Researcher: What surface does this nanobody cover on the bacterial ribonuclease P protein component?

The target sequence is MTKTPLMLRAAKDFAALQHSDRSRSDRLLVARFVSNGLDRTRFGISTGRRVGGAVVRNRIRRRVREGLRALVPRFVPGWDVLLVVRPASSTASQAELAQALERLLHKGGALQGEGIPR

The starting nanobody is QVQLQESGGGLVQAGGSLRLSCAASGSISGLIFMDWDRQAPGKQRELVATIFDDGRIDYADSVKGRFTISRDNAKNTVYLQMNSLKPEDTAVYYCNAALRISRNRAKRYWGQGTQVTVSS

Structure prediction before any mutation:
Amino acid sequence: MTKTPLMLRAAKDFAALQHSDRSRSDRLLVARFVSNGLDRTRFGISTGRRVGGAVVRNRIRRRVREGLRALVPRFVPGWDVLLVVRPASSTASQAELAQALERLLHKGGALQGEGIPR
Amino acid sequence: QVQLQESGGGLVQAGGSLRLSCAASGSISGLIFMDWDRQAPGKQRELVATIFDDGRIDYADSVKGRFTISRDNAKNTVYLQMNSLKPEDTAVYYCNAALRISRNRAKRYWGQGTQVTVSS
């Protein structure tokens, strides 16, 4: 698994996701989806101050990116996805975080293959 | 390969109705979902409605109660019934499909778009 998930950069792309009507959530994350018309899927990661201080927030962003790396082969192209980290993620195991990513992306149509049932 | 052909767009007065069709040619084996997006000039592409292969349906809040997505499996065609149209529904409407190509690969196919114009 050498591939890295593509990350959103432009402010307009984040703005589009703030108003997205497709949202899926659980205890750890909220995922918002917008179709981007591209042949690839891109991700943004949002952490709020309720998640923790800067060190904690940077650590959870890294953990989320690592969880996404395992899923890269299964991404359905054409999505921009905003992952909003909820405070419970700061104390979740990496396995719990990975399962949340897989479940929410599958339910939103951004992940192909067998998902983890609820 | 899958080719998608939209039809049914046009000009309609506010309060009117249109029915869009998206016919898929070729194999749709491995279908994950089919959906409709729209894009108005100068605006971001917006998800309108999705029908998943397992029967789940999702709508944008702005069209709930007015638009209905449906699928005719025999014809490999997806429809978007648009009622109570408003000027803000004016856009190019795009059909697309997501298919599982292999265990580790999915692909999306896009139609060319059909213009919907709602006059006030």

Modeller: It covers strands and adjoining loops, where the target's V76, P77 and W79 form a hydrophobic patch, R22 and R24 supply positive charge, and Q112 offers hydrogen bonds. Numbering is sequential along each chain, without an antibody scheme. All structures and outcomes here are computed rather than measured.

Researcher: What happens with I to K at position 32 and D to G at 35 in CDR1, plus R to A at 108 in CDR3?

Modeller: Predicted affinity decreases sharply, and no reliable pose emerges. I32 and D35 only graze the target, but R108 lies against target V76, P77 and W79 and hydrogen-bonds to S35 and the G78 backbone. Alanine lacks that reach and polar tip, a likely cause, though the edits are not separated.

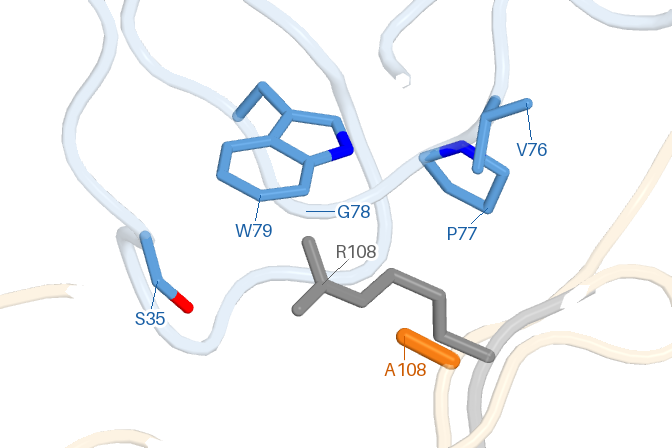
R to A at 108 is shown with the old side chain gray, the new one orange, and target S35 and V76 to W79 blue. Only one of the repeated predictions is pictured each time, with dashes for its possible hydrogen bonds; the description keeps to bonds found in a majority of the models.

Researcher: And F to W at position 52, in CDR2?

Modeller: Predicted affinity is essentially unchanged, so F52 stays. The larger ring keeps target G109 and reaches R22, while the binder's R108 loses its packing on target V76, perhaps an even trade.

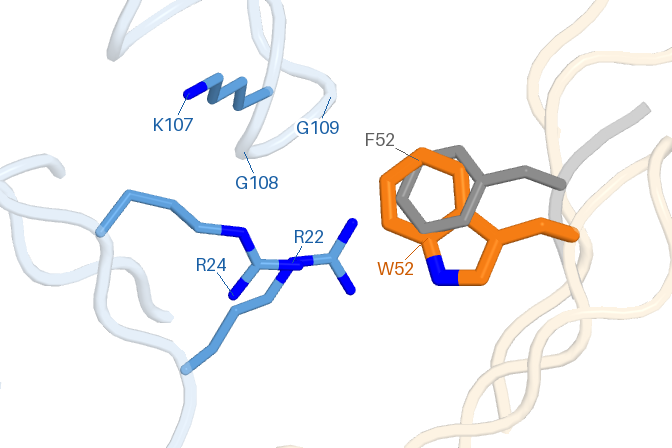
F to W at 52 appears beside target R22, G108 and G109.

Researcher: What about N to Q at position 104, in CDR3?

Modeller: The variant performs about like the start in silico and is not kept. N104 rests on target P73, whereas the longer amide only brushes P73 and Q112. The binder's R108 also loses its hydrogen bond to target S35, at no evident cost.

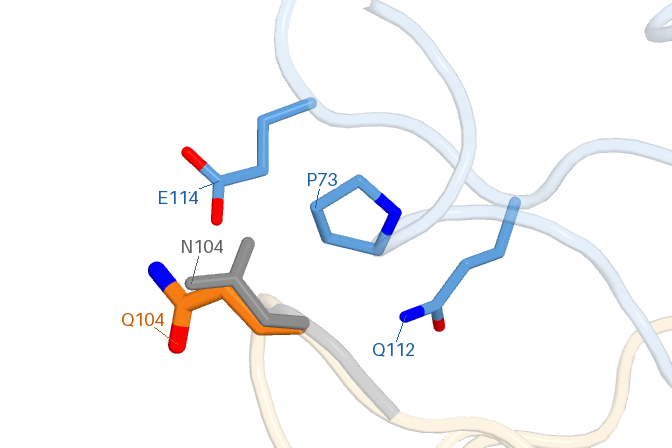
N to Q at 104 is drawn with target P73, Q112 and E114.

Researcher: Suppose F to L at position 52 comes with N to Y at 104 and R to Y at 105?

Modeller: The modelled interface deteriorates badly, leaving no dependable pose. Beforehand, F52 meets target G109, N104 meets target P73, and R105 hardly engages. Adjacent tyrosines may crowd CDR3, or leucine may fit the glycine less well than a flat ring.

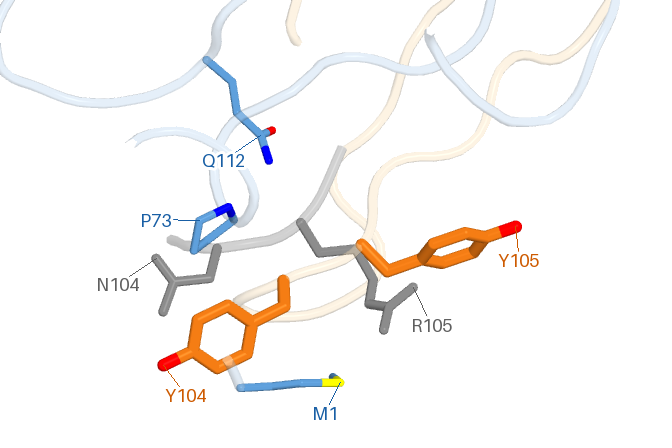
N to Y at 104 and R to Y at 105 appear with target P73 and Q112.

Researcher: How do S to R at position 102 and R to K at 108 fare?

Modeller: They are expected to hurt greatly, and the binder cannot be placed with confidence. Lysine keeps the charge of R108 but lacks the flat, branched group suited to bridging target S35 and G78. Alternatively, arginine may be too bulky where S102 skims target Q112.

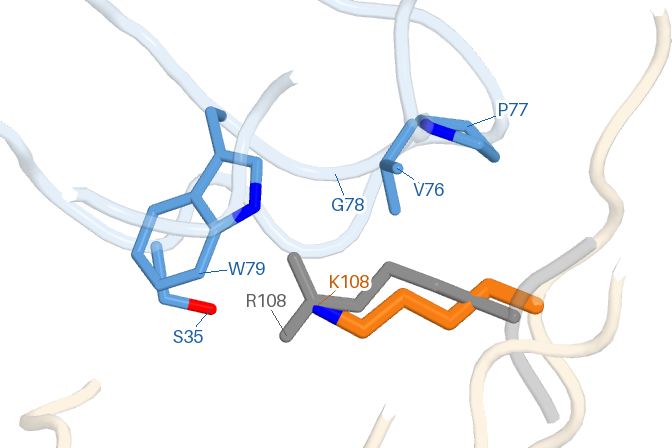
R to K at 108 is shown among target S35, P77, G78 and W79.

Researcher: And D to A at position 35, S to V at 102 and R to L at 108?

Modeller: This variant underperforms heavily in silico, without a credible pose. D35 and S102 make only marginal contact beforehand. Leucine could suit the hydrophobic patch but cannot replace the side-chain hydrogen bonds of R108, which may explain the drop.

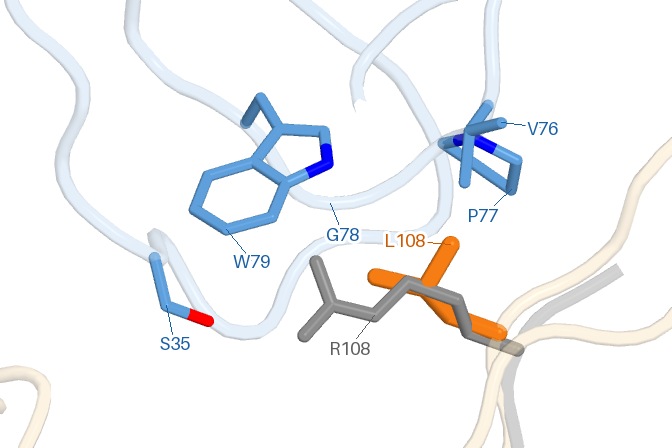
R to L at 108 is laid onto the earlier pose, with target S35 and V76 to W79.

Researcher: What of R to N at position 56 in CDR2, with A to G at 98 in CDR3?

Modeller: Predicted affinity decreases steeply, and the placement becomes uncertain. R56 sits near the like-charged target R24, but also hydrogen-bonds to the target's K107 backbone. Losing that bond may outweigh any relief from repulsion, or glycine may loosen CDR3 where A98 grazes target V76.

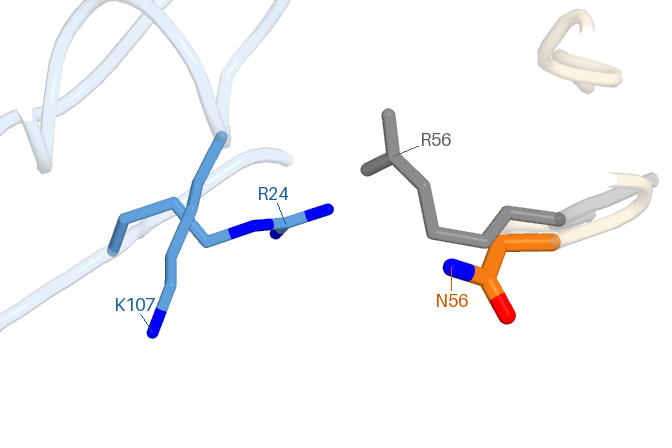
R to N at 56 appears with target R24 and K107.

Researcher: What follows from R to G at position 100 and R to T at 108?

Modeller: The modelled interface deteriorates severely, with no trustworthy pose, so the start remains the working design. Glycine removes the side chain that hydrogen-bonds to target Q112, and threonine is probably too short to span target S35 and W79. Either could be responsible.

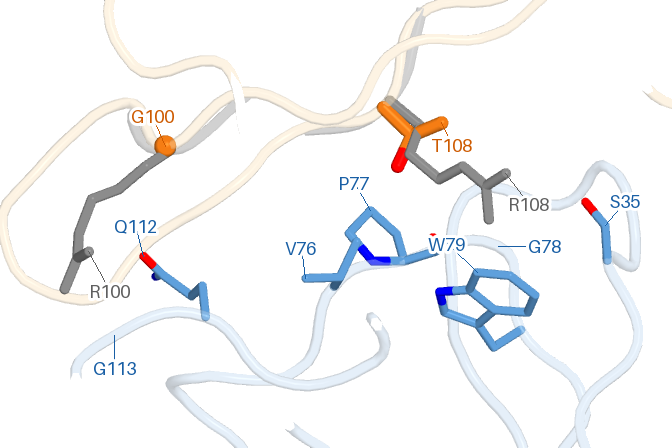
R to T at 108 and R to G at 100 are laid onto the earlier pose, with target S35, W79 and Q112.

Researcher: And F to W at position 52 together with R to S at 105?

Modeller: This outperforms the start in silico and becomes the working design. W52 spreads across target R22, G108 and G109, while S105 only skims target Q112. The binder's I32 gains packing on target Q112, and N104 on target R74 and G113, though some contacts disappear, including L47 on target W79. Since tryptophan alone is neutral, the serine seems to matter, alone or in combination, perhaps by letting CDR3 resettle.

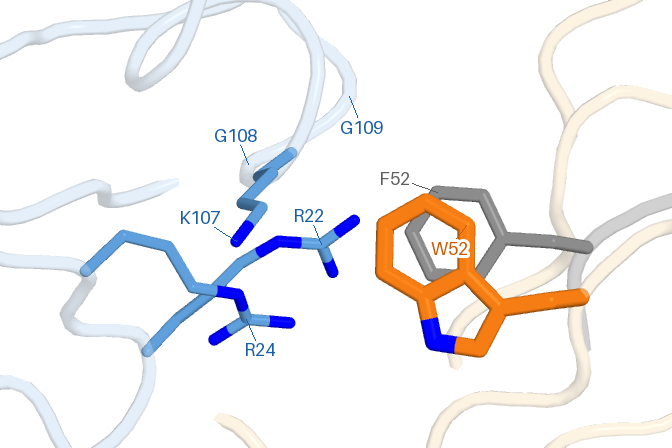
F to W at 52 is drawn with target R22, R24 and K107 to G109.

Researcher: What about I to H at position 32, F to D at 33 and T to W at 50?

Modeller: They are expected to hurt severely, and no convincing pose remains. I32 leans on target Q112, F33 covers target W79 and G109, and T50 in CDR2 hydrogen-bonds to target R22. Aspartate would put charge against a hydrophobic surface, and tryptophan would replace a small hydroxyl group with bulk. Both are plausible penalties.

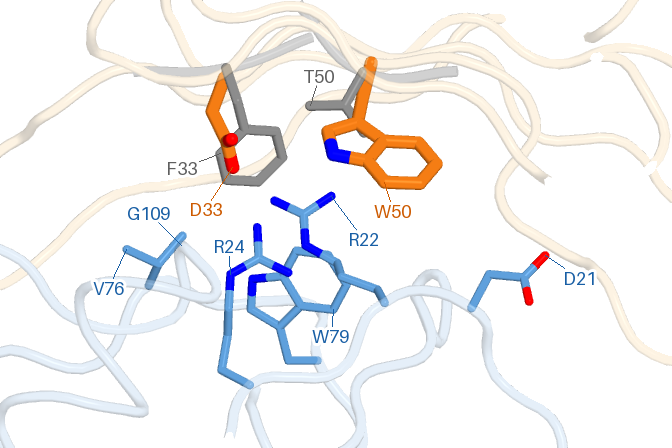
F to D at 33 and T to W at 50 are laid onto the earlier pose, with target R22, W79 and G109.

Researcher: How does D to W at position 35 do alone?

Modeller: Predicted affinity decreases greatly. In the working design, D35 now forms a salt bridge with target R22. Tryptophan trades that for packing on target W79 and a hydrogen bond to target S35, while the binder's R108 loses its own bond to that serine. The ring may disturb its neighbours more than its new contacts repay.

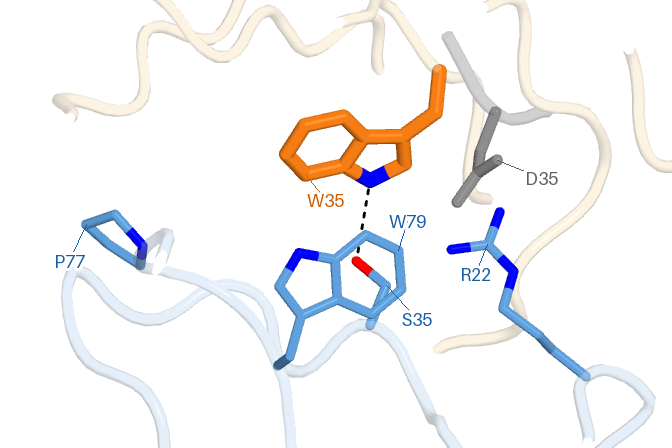
D to W at 35 appears among target R22, S35, P77 and W79.

Researcher: And F to Y at position 33 with D to S at 58, in CDR2?

Modeller: The pair underperforms by a wide margin in silico. Y33 retains the packing on target W79 and G109 and adds hydrogen bonds to both, but S58 gives up the salt bridge to target R24 with nothing in return. That vacancy, or the cost of burying a hydroxyl, could account for it.

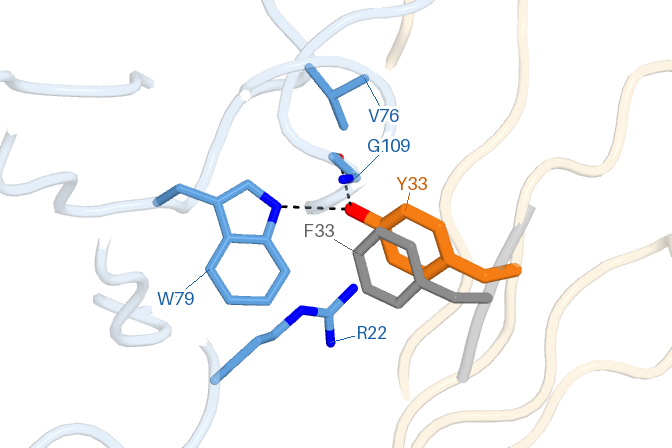
F to Y at 33 is shown with target V76, W79 and G109.

Researcher: What does D to L at position 58 do?

Modeller: Predicted affinity holds about level, and D58 stays. Leucine loses the salt bridge to target R24 but rests against target R22. The bridge therefore seems replaceable, at least when packing takes its place.

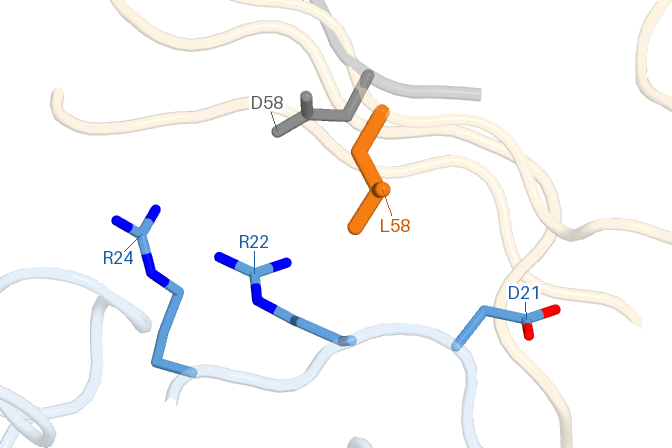
D to L at 58 is drawn beside target D21, R22 and R24.

Researcher: And A to G at position 106, in CDR3?

Modeller: The modelled interface deteriorates drastically, and the binder finds no reliable position. The alanine sits against target V76. Removing its methyl group takes away hydrophobic contact and frees the backbone, either of which could unsettle the loop.

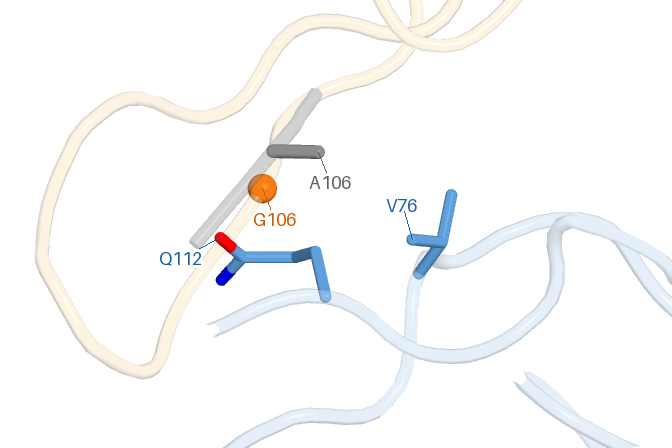
A to G at 106 appears with target V76 and Q112.

Researcher: How about N to M at position 104?

Modeller: It makes little difference in silico and is not adopted. Methionine keeps the contact with target R74 but loses G113 and the hydrogen bond to the E114 backbone, suggesting that those interactions contribute little.

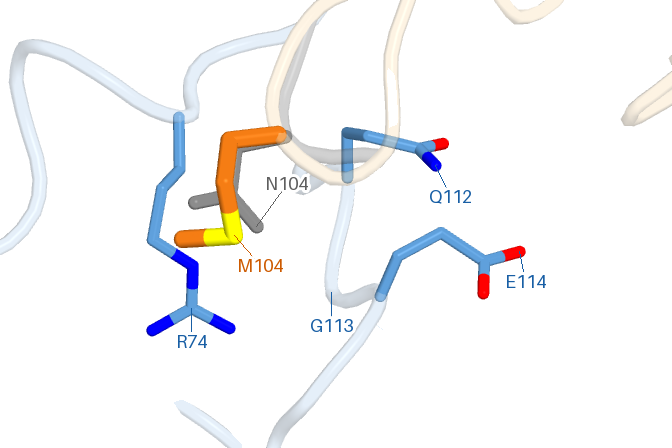
N to M at 104 is shown with target R74, G113 and E114.

Researcher: What happens with M to T at position 34, in CDR1, and A to L at 106?

Modeller: Predicted affinity decreases sharply, with no dependable pose. Leucine may overfill the space where A106 meets target V76. M34 has no lasting target contact, but this position usually faces the nanobody's core, so threonine could also disturb the fold.

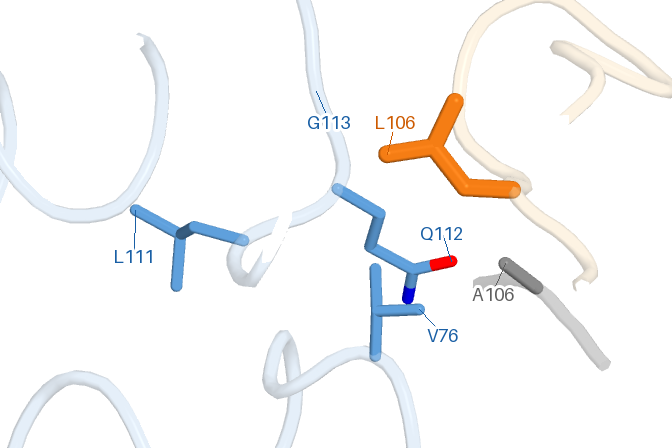
A to L at 106 is drawn among target V76, L111 and Q112.

Researcher: And R to K at position 100?

Modeller: The variant is about even with the working design in silico and is set aside. Lysine keeps the positive charge and exchanges a hydrogen bond to target Q112 for packing against it.

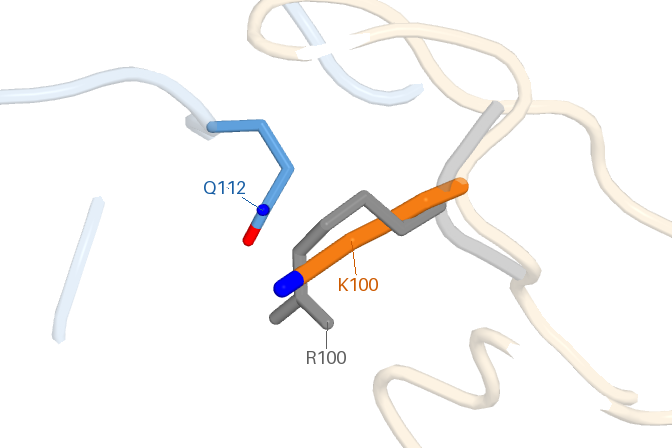
R to K at 100 appears beside target Q112.

Researcher: What about R to N at position 100?

Modeller: Predicted affinity increases, and this becomes the working design. The short, neutral amide preserves the hydrogen bond to target Q112, and the binder's S102 and N104 backbones now bond to that glutamine too. N104 shifts from target R74 and G113 to P73, and I32 loses its packing on target Q112. A smaller side chain may let CDR3 close around the glutamine.

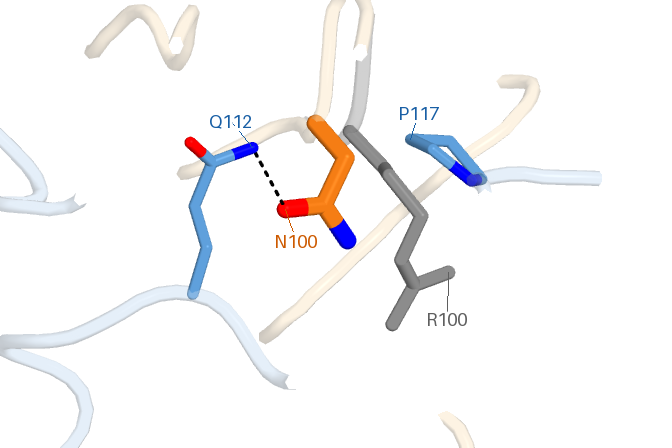
R to N at 100 is shown with target Q112 and P117.

Researcher: How do S to E at position 29 in CDR1, D to A at 35 and S to H at 105 fare?

Modeller: The modelled interface improves, and all three edits are kept. Position 29 has no stable target contact either way, A35 gives up the salt bridge to target R22, and H105 retains the serine's backbone hydrogen bond to target Q112. Those contacts do not explain the gain, which may be indirect. The binder's D37 now bonds to target S35, L47 regains target W79, and R103 bonds to the target's I116 backbone, although W52 leaves target R22 and W110 leaves target G37. No single edit can be credited.

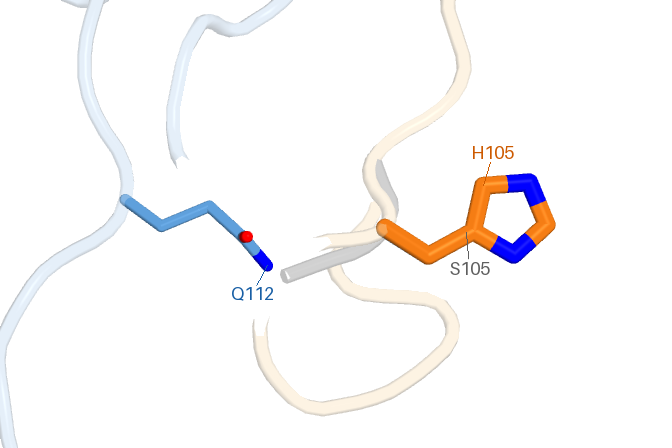
S to H at 105 is drawn beside target Q112.

Researcher: Which design is best overall?

Modeller: That variant, which far outperforms the start in silico and has a confidently predicted interface. It carries S to E at 29, D to A at 35, F to W at 52, R to N at 100 and R to H at 105.

Its sequence is QVQLQESGGGLVQAGGSLRLSCAASGSIEGLIFMAWDRQAPGKQRELVATIWDDGRIDYADSVKGRFTISRDNAKNTVYLQMNSLKPEDTAVYYCNAALNISRNHAKRYWGQGTQVTVSS

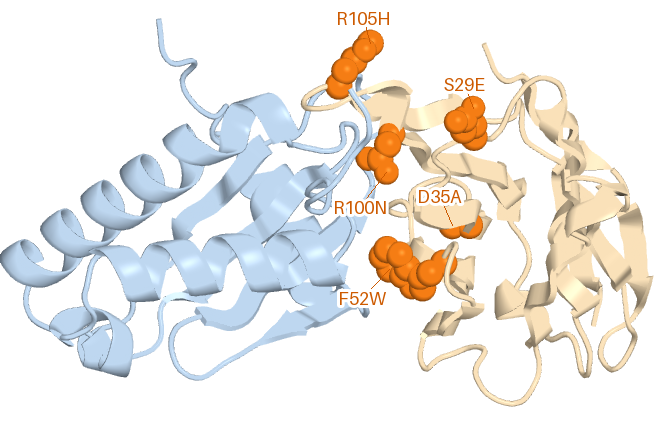
The whole final complex shows the target in pale blue, the binder in pale orange, and side chains differing from the start as orange spheres.

Researcher: So what does this target want from a binder?

Modeller: The predictions favor covering the target's V76, P77 and W79 with an aromatic F33, a small A106 and a long R108 that both packs and hydrogen-bonds. The evidence for alanine over glycine at 106 is direct. Every variant replacing R108 fares far worse, though each carries other edits, as do those replacing F33.

Around target Q112, they favor a short amide at 100 and hydrogen bonds from the CDR3 backbone, while position 104 tolerates glutamine or methionine. In CDR2, the favored design lays W52 over target G108 and G109, bonds T50 to target R22, and pairs D58 with target R24, although leucine at 58 does about as well. Framework D37 and L47 add contacts with target S35 and W79.

The predictions argue against tryptophan at 35 and glycine at 106 and, less directly, against bulk at 106, charge at 33 or replacing R108. Extra hydrogen bonds alone do not ensure higher predicted affinity, so the fit of the surrounding loops needs as much attention as the edited side chain.